Designing a minibinder against an HD domain-containing protein

This site on an HD domain-containing protein poses a problem of mixed chemistry. Aromatic and aliphatic side chains, many on loops, lie among acidic and basic ones, so a binder must cover greasy surface while accommodating nearby charges.

Target sequence: MKSQYVSELKSGHTVKEKFILSKKILKEKKDGGFYAMLELTDRTGSIEGIAWDSVAGDLKTISVNDVVFVTGNINEYNGKLEIVVNSISQIANDEIDPADFLPQCEENIDTIMAEIDEFRTKVTNPFLKKIIDMFFDDQSFVEKFRLAPAAMRVHHAYLGGLAVHTLKVLKLLSGMGDTYTSLNTDLLIAGGLLHDIGKIQEYIYTKKIHTSTRGKMLGHIVIGYEMVSRKIAAISQFPEELKLKLLHMMLSHHGEFEWGSPKLPMFPEALILHFVDNLDSKVEMMIEEIKKHRGNQKEWSDYHPFLEREIYLHEED

Starting binder: DEEKEEVLREVGRIGRRYYDDYDEFEREMLRFAREVNKRGNLYVYFNPETMLVAVSRRPREFLR

Predicted complex (target, then binder):
Amino acid sequence: MKSQYVSELKSGHTVKEKFILSKKILKEKKDGGFYAMLELTDRTGSIEGIAWDSVAGDLKTISVNDVVFVTGNINEYNGKLEIVVNSISQIANDEIDPADFLPQCEENIDTIMAEIDEFRTKVTNPFLKKIIDMFFDDQSFVEKFRLAPAAMRVHHAYLGGLAVHTLKVLKLLSGMGDTYTSLNTDLLIAGGLLHDIGKIQEYIYTKKIHTSTRGKMLGHIVIGYEMVSRKIAAISQFPEELKLKLLHMMLSHHGEFEWGSPKLPMFPEALILHFVDNLDSKVEMMIEEIKKHRGNQKEWSDYHPFLEREIYLHEED
Amino acid sequence: DEEKEEVLREVGRIGRRYYDDYDEFEREMLRFAREVNKRGNLYVYFNPETMLVAVSRRPREFLR
């Protein structure tokens, strides 16, 4: 984990830390030597760098967007900070810690996962329990699930965002089961746990959040459907009606054709899952926007295209 | 202002069409803003970092 972030750097101090090399311009000096102008980036921002002579030469083997380990001195020039680089070397891809470069959830992820596991224990249907356990007892799946974001931007766009979103959906669904007592609670929990698991494959989240090739071509609804359908096929005598209901909940959880659902929700558990998923997404959009304006004197946000309105901003308290 | 409302309705339509597809949404919003701004009487300011949109009758140097 990084101990020096761009936002914390101060003139006159030294730096010995990891960054993304986001720009590299190699220039030749009049005497035949080289210097390089760099941009170095982490989750808090970007800073310019300059490398002279033999240090600039080391950059010939380092590509833009590589993670690098930098030592150097921090200067101020014309009100802007820069690093005079003393040494620079590439960090291997398997040594990258995403938390150095990406925002992460404020909550303790171990606590989030433990609360999710509590919901798993409430499932009594043996077929639903089996499919849930085939995912959440798989350490490889859980490692990816714990880190995955729920979106590229706007809401839950941080490491752990998928787990946070999943837990909030589960809590809301539990309340719906308390109100609508004729609903199949096991199916609500299974749907809540599984509806967004395709995002593990939809997104790449090592040093920036972006969509994988598979995510671009299929989307998480189809990916999640495929993941669940394959696991069901491995469970002997899985009831046909239960299979259709669970898979339908996967396909319909966005609730609108133009939002990518190929089917509209056709039974109460599917409908409730859609509304709860949409509720969490929309409420988080507003909460995040209000947080960004905390301390400002603005009463209204600019227009939010995904909410199709301005947001009333809190000014007091 | 009916013209401003029409522009915002189109922004909303783009948001619905590219829901959960933020890269394509950004591309389409930038294209739409350029088309409206080119006419010179109503200006669309899109912030790709926040995804928020402002519409104004006046060009604003600090919003360009």
């Amino acid at each position: 984990m990084k101990s020096q972030y761009v936002s914390e750097l101060k003139s006159g101090h030294t730096v010995k830390e990891k960054f993304i090399l986001s720009k590299k311009i190699l220039k030749e000096k009049k005497d035949g030597g080289f210097y390089a102008m760099l941009e170095l980036t982490d989750r808090t921002g970007s800073i310019e760098g300059i490398a002279w002579d033999s240090v600039a030469g080391d950059l010939k083997t380092i590509s833009v967007n590589d993670v690098v380990f930098v030592t150097g001195n921090i200067n101020e020039y014309n009100g802007k900070l820069e690093i005079v680089v003393n040494s620079i070397s590439q960090i291997a891809n398997d040594e990258i810690d995403p938390a150095d470069f990406l925002p992460q959830c404020e909550e303790n992820i171990d606590t989030i996962m433990a609360e999710i596991d509590e919901f798993r224990t409430k499932v009594t249907n043996p077929f639903l329990k089996k499919i849930i356990d085939m995912f959440f007892d798989d350490q490889s799946f859980v490692e990816k699930f714990r880190l995955a974001p729920a979106a590229m931007r706007v809401h839950h766009a941080y490491l752990g965002g998928l787990a946070v979103h999943t837990l909030k959906v589960l809590k809301l669904l539990s309340g719906m089961g308390d109100t609508y007592t004729s609903l199949n609670t096991d199916l609500l929990i299974a749907g809540g746990l599984l509806h967004d698991i395709g995002k593990i494959q939809e997104y790449i989240y090592t040093k920036k959040i972006h969509t994988s090739t598979r995510g671009k071509m299929l989307g998480h609804i189809v990916i999640g459907y495929e993941m669940v359908s394959r696991k069901i096929a491995a469970i002997s005598q899985f009831p046909e009606e239960l299979k259709l209901k669970l898979l339908h909940m996967m396909l319909s959880h966005h609730g609108e054709f133009e939002w990518g659902s190929p089917k509209l929700p056709m039974f109460p558990e599917a409908l409730i899952l859609h509304f709860v998923d949409n509720l969490d997404s929309k409420v988080e959009m507003m909460i995040e926007e209000i947080k960004k304006h905390r301390g400002n004197q603005k009463e209204w946000s600019d227009y939010h295209p995904f909410l199709e309105r301005e947001i009333y901003l809190h000014e007091e308290d | 202002d009916e013209e401003k409302e029409e522009v915002l309705r189109e922004v909303g339509r783009i948001g619905r069409r590219y829901y959960d597809d933020y890269d394509e949404f950004e591309r389409e919003m930038l294209r739409f803003a350029r088309e409206v701004n080119k006419r010179g009487n109503l200006y669309v300011y899109f912030n790709p970092e926040t995804m928020l949109v402002a519409v104004s009758r006046r060009p604003r140097e600090f919003l360009r």

All structures here are predicted, and each binding outcome is calculated from them rather than measured. The binder has 64 residues, and every residue cited with a higher number belongs to the target. Each variant is made from the incumbent, the best design so far.

1. Binder Asp23 in helix 2 grazes target Met152 and Arg153, while Met51 in strand 2 rests against Arg153, Val154 and Phe306. What do Asp23Glu and Met51Ala do? Predicted binding is improved, and this variant becomes the incumbent. Glu23 lies against Met152 and forms a salt bridge with Lys216, Ala51 keeps only Phe306, and binder Glu49 gains a salt bridge with Arg153. Longer reach at 23 and less bulk at 51 may both help the charges pair.

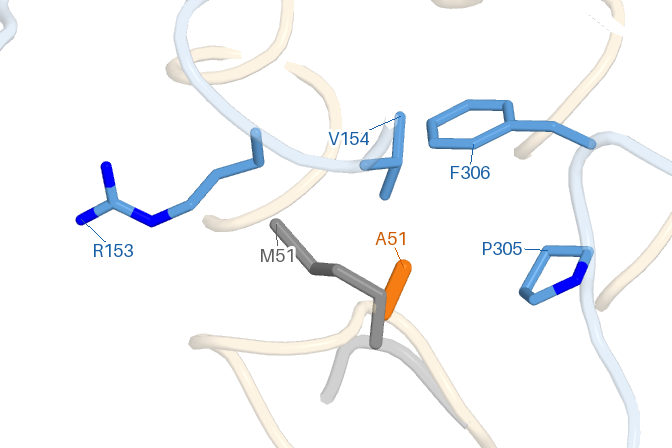
Met51Ala beside target Arg153, Val154 and Phe306, with the old side chain gray, the new one orange and target residues blue. These views use one predicted model apiece and draw its polar contacts as dashes; the text follows the consensus of the predictions, so the two can differ.

2. Gly12 in helix 1 skims Tyr303, Pro305 and Glu308, and Glu23 engages Met152 and Lys216. How does Gly12Ala with Glu23Asp fare? Predicted binding is essentially unchanged, so the incumbent stays. Ala12 meets Glu308, while the shorter Asp23 keeps Met152 but loses the salt bridge. The effects may both be small, or may cancel.

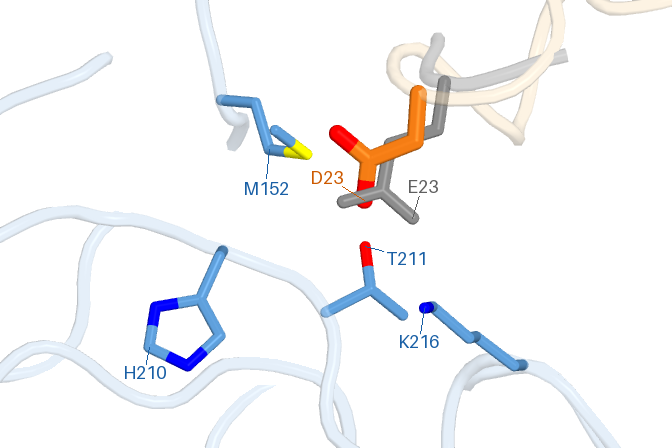
Glu23Asp with target Met152, His210, Thr211 and Lys216.

3. Arg16 in helix 1 pairs with Glu308, and Leu52 in strand 2 nestles against Glu289, Asp302 and His304. What follows from Arg16Lys and Leu52Ala? The pair is predicted to destabilize the complex. Lys16 bridges to both Glu258 and Glu308, but Ala52 only brushes Asp302 and Tyr303. Lost leucine packing is a plausible cause, though neither mutation is tested alone.

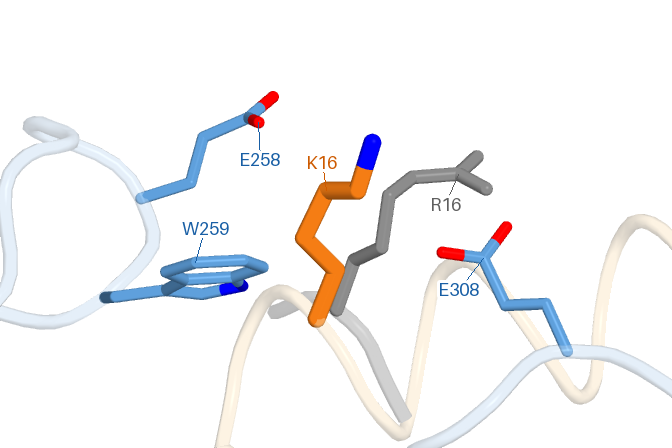
Arg16Lys with target Glu258, Trp259 and Glu308.

4. In helix 2, Tyr22 covers Met152, Arg153 and Phe306, and Phe25 covers Pro305 and Phe306. What happens with Tyr22Trp and Phe25Trp? This variant is less likely to bind, by the model. Both tryptophans keep the same partners, while Pro305 loses binder Val11 and gains Ala51. The larger rings may shift neighboring packing without reaching new partners themselves.

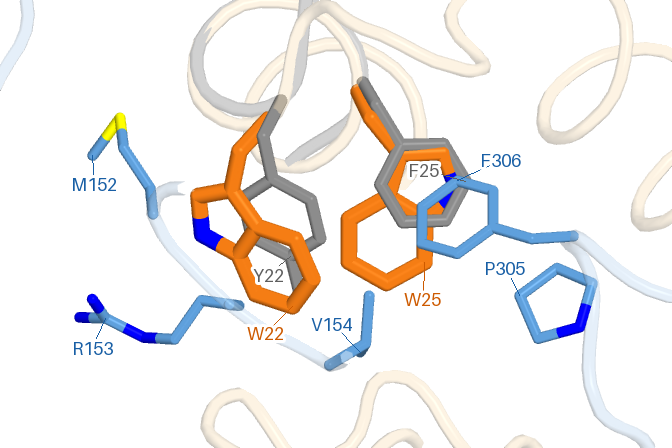
Tyr22Trp and Phe25Trp with target Met152, Arg153, Pro305 and Phe306.

5. Gly12 lightly touches Tyr303, Pro305 and Glu308, and Gly15, a turn along helix 1, just reaches Pro305 and Phe306. What do Gly12Ala and Gly15Ala bring? They are predicted to stabilize the complex, and both are carried forward in the new incumbent. Ala12 sits against Glu308, and Ala15 against Pro305 and Phe306. The added methyl groups probably fill small gaps, and alanine also favors a helix more than glycine does.

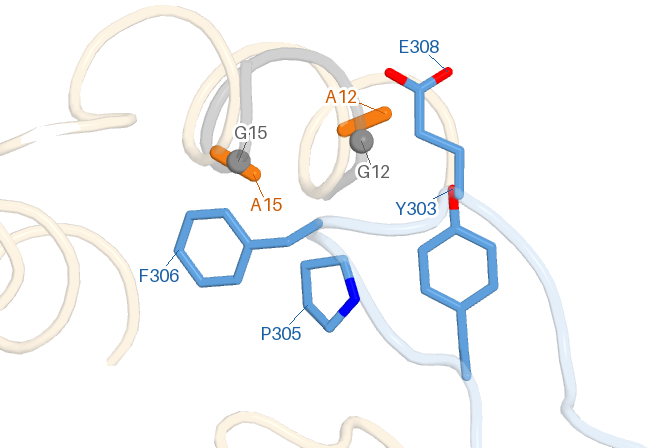
Gly12Ala and Gly15Ala with target Tyr303, Pro305, Phe306 and Glu308.

6. Arg16 now leans on Glu258 while pairing with Glu308, and Glu49, in a binder loop, pairs with Arg153. How do Arg16Lys and Glu49Asp compare? Predicted binding is reduced. Lys16 keeps the Glu308 bridge but leaves Glu258, and Asp49 scarcely reaches Arg153. Both charges are preserved, which suggests that side-chain reach matters too.

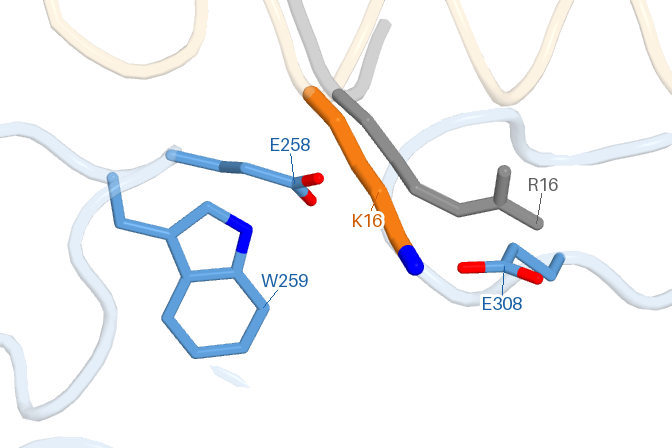
Arg16Lys near target Glu258, Trp259 and Glu308.

7. Ala33 in helix 2 has no lasting target contact, and Ala54 in strand 2 touches Asp302. What is the effect of Ala33Val and Ala54Trp? Predicted binding is about the same, and neither is kept. Val33 stays clear of the target, Trp54 still touches Asp302, and binder Arg60 pairs with Asp302 but also approaches Lys298. That attraction and repulsion may offset each other.

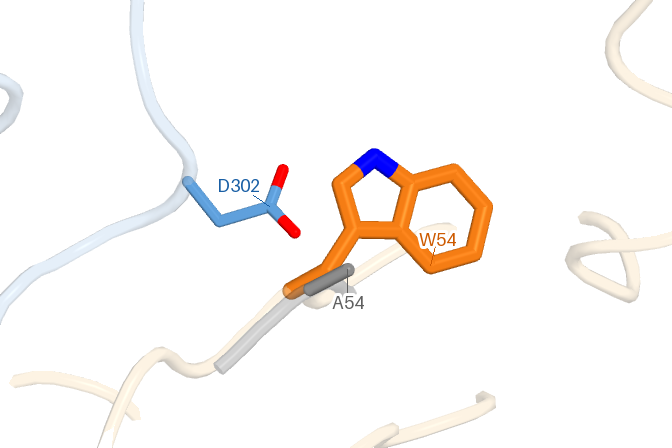
Ala54Trp with target Asp302.

8. Glu26 in helix 2 has no consistent target partner in the incumbent. What if Glu26Ala accompanies Ala54Trp, again replacing the alanine beside Asp302? The model makes this variant less likely to bind. Ala26 finds no partner, Trp54 retains Asp302, and binder Val53 gains packing against Tyr303. These contacts do not explain the loss, though Glu26 might contribute longer-range attraction to Arg153.

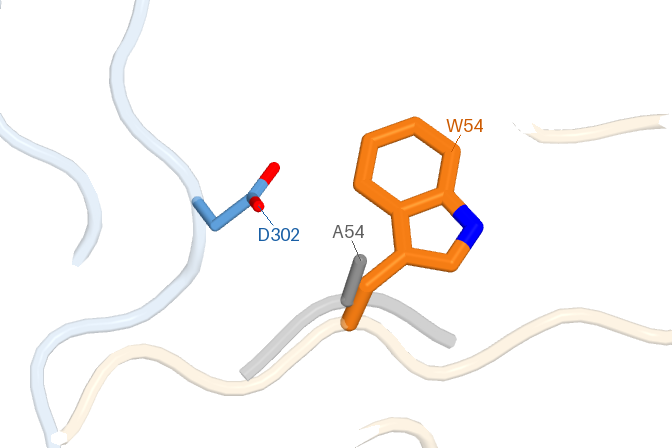
Ala54Trp beside target Asp302.

9. With Arg16 against Glu258 and Glu308, and Glu49 paired with Arg153, what comes of Arg16Lys and Glu49Gly? Predicted binding is greatly reduced. Lys16 holds Glu308, but Gly49 hardly contacts Arg153. Only position 49 differs from variant 6, so glycine appears more costly than aspartate, perhaps because it removes the charge and loosens the loop.

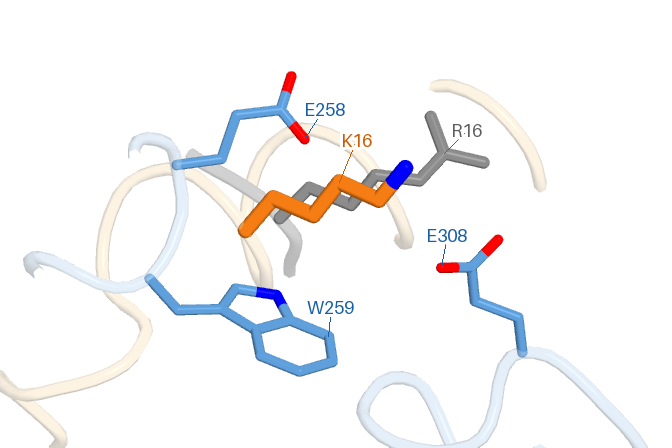
Arg16Lys alongside target Glu258, Trp259 and Glu308.

10. Glu49 bridges to Arg153, whereas the binder's terminal Arg64 has no regular target contact. Where do Glu49Ala and Arg64Phe lead? They are predicted to destabilize the complex. Ala49 only grazes Arg153, and Phe64 finds no partner. The missing salt bridge is the likelier cause, despite a new one between binder Arg60 and Asp302.

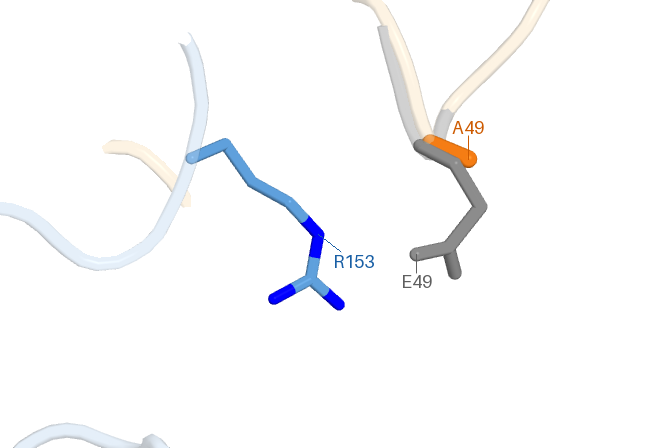
Glu49Ala with target Arg153.

11. Ala12 touches Glu308, and Arg16 engages Glu258 and Glu308. How does the design respond to Ala12Leu and Arg16Ile? It is far less likely to bind, by the model. The binder cannot be placed reliably, so its new contacts are unknown. Crowding at 12, loss of positive charge beside two glutamates, or both could be responsible.

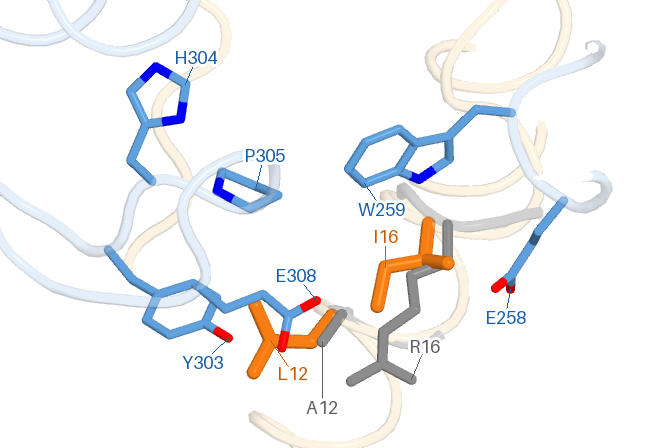
Ala12Leu and Arg16Ile overlaid on the incumbent's structure, with target Glu258, Tyr303, Pro305 and Glu308.

12. Ala15 and Phe25 both lie against Pro305 and Phe306. What results from Ala15Trp and Phe25Glu? Predicted binding is sharply reduced, and no trustworthy arrangement of the complex emerges. Tryptophan may be too large for the space, and glutamate would bring a charge onto a nonpolar patch.

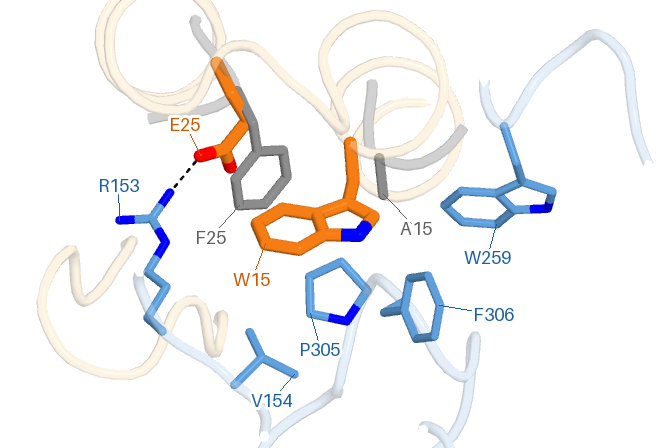
Ala15Trp and Phe25Glu with target Trp259, Pro305 and Phe306.

13. Tyr22 contacts Met152, Arg153 and Phe306, while Leu52 contacts Glu289, Asp302 and His304. What about Tyr22Met with Leu52Arg? The combination is predicted to destabilize the complex severely. Met22 keeps the same partners, and Arg52 gains a salt bridge with Glu289 and a hydrogen bond to His304 but leaves Asp302. Nearby, Glu49 loses Arg153, which pairs with Glu26 instead, Ala51 loses Phe306, and Val53 loses Pro305. Disturbance around strand 2 may outweigh the new polar contacts, and the missing tyrosine ring could also matter.

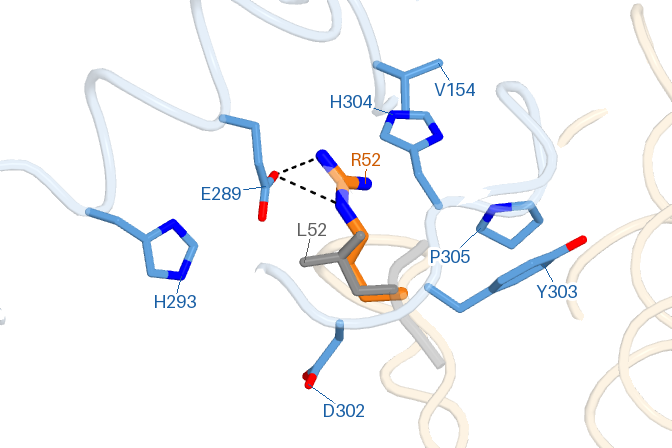
Leu52Arg with target Glu289, Asp302 and His304.

14. Ala51 touches Phe306, and Arg64 has no settled target partner. What do Ala51Gln and Arg64Asn change? Predicted binding is reduced. Asn64 remains unengaged, while Gln51 trades Phe306 for Arg153 and Val154. Arg153 again switches from Glu49 to Glu26, its partner when Met51 is present, suggesting that a long side chain at 51 obstructs the Glu49 bridge.

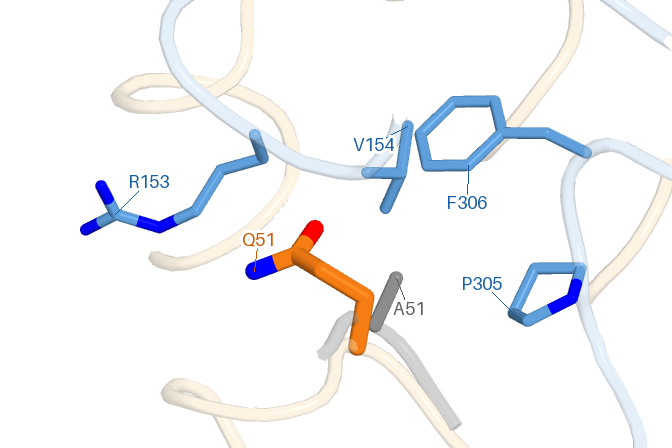
Ala51Gln with target Arg153, Val154, Pro305 and Phe306.

The best design is variant 5, carrying Gly12Ala, Gly15Ala, Asp23Glu and Met51Ala. Its predicted binding is greatly improved over the start, and its interface is modelled with confidence.

Final binder: DEEKEEVLREVARIARRYYDDYEEFEREMLRFAREVNKRGNLYVYFNPETALVAVSRRPREFLR

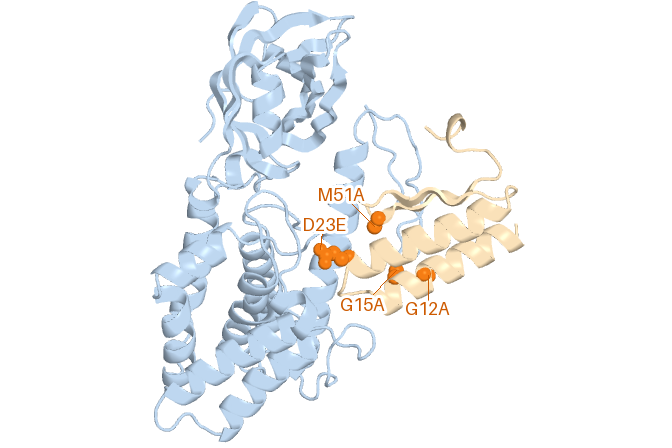
The whole final complex, with the target pale blue, the binder pale orange and side chains that differ from the start as orange spheres.

The predictions favor close nonpolar cover of target Tyr303, Pro305 and Phe306, supplied by binder Leu8, Val11, Ala15, Tyr22, Phe25 and Ala51. In strand 2, they favor leucine at 52, beside a backbone hydrogen bond from Val53 to Tyr303. Around this core, the preferred design has long, complementary charges: Arg16 for Glu308, Glu49 for Arg153 and, less certainly, Glu23 for Lys216.

Because the mutations come in pairs, advice on single positions is tentative. The predictions favor alanine at 12, 15 and 51 and disfavor bulk there. They also weigh against shortening or neutralizing residues 16 and 49, enlarging or removing the rings at 22 and 25, and placing alanine or arginine at 52.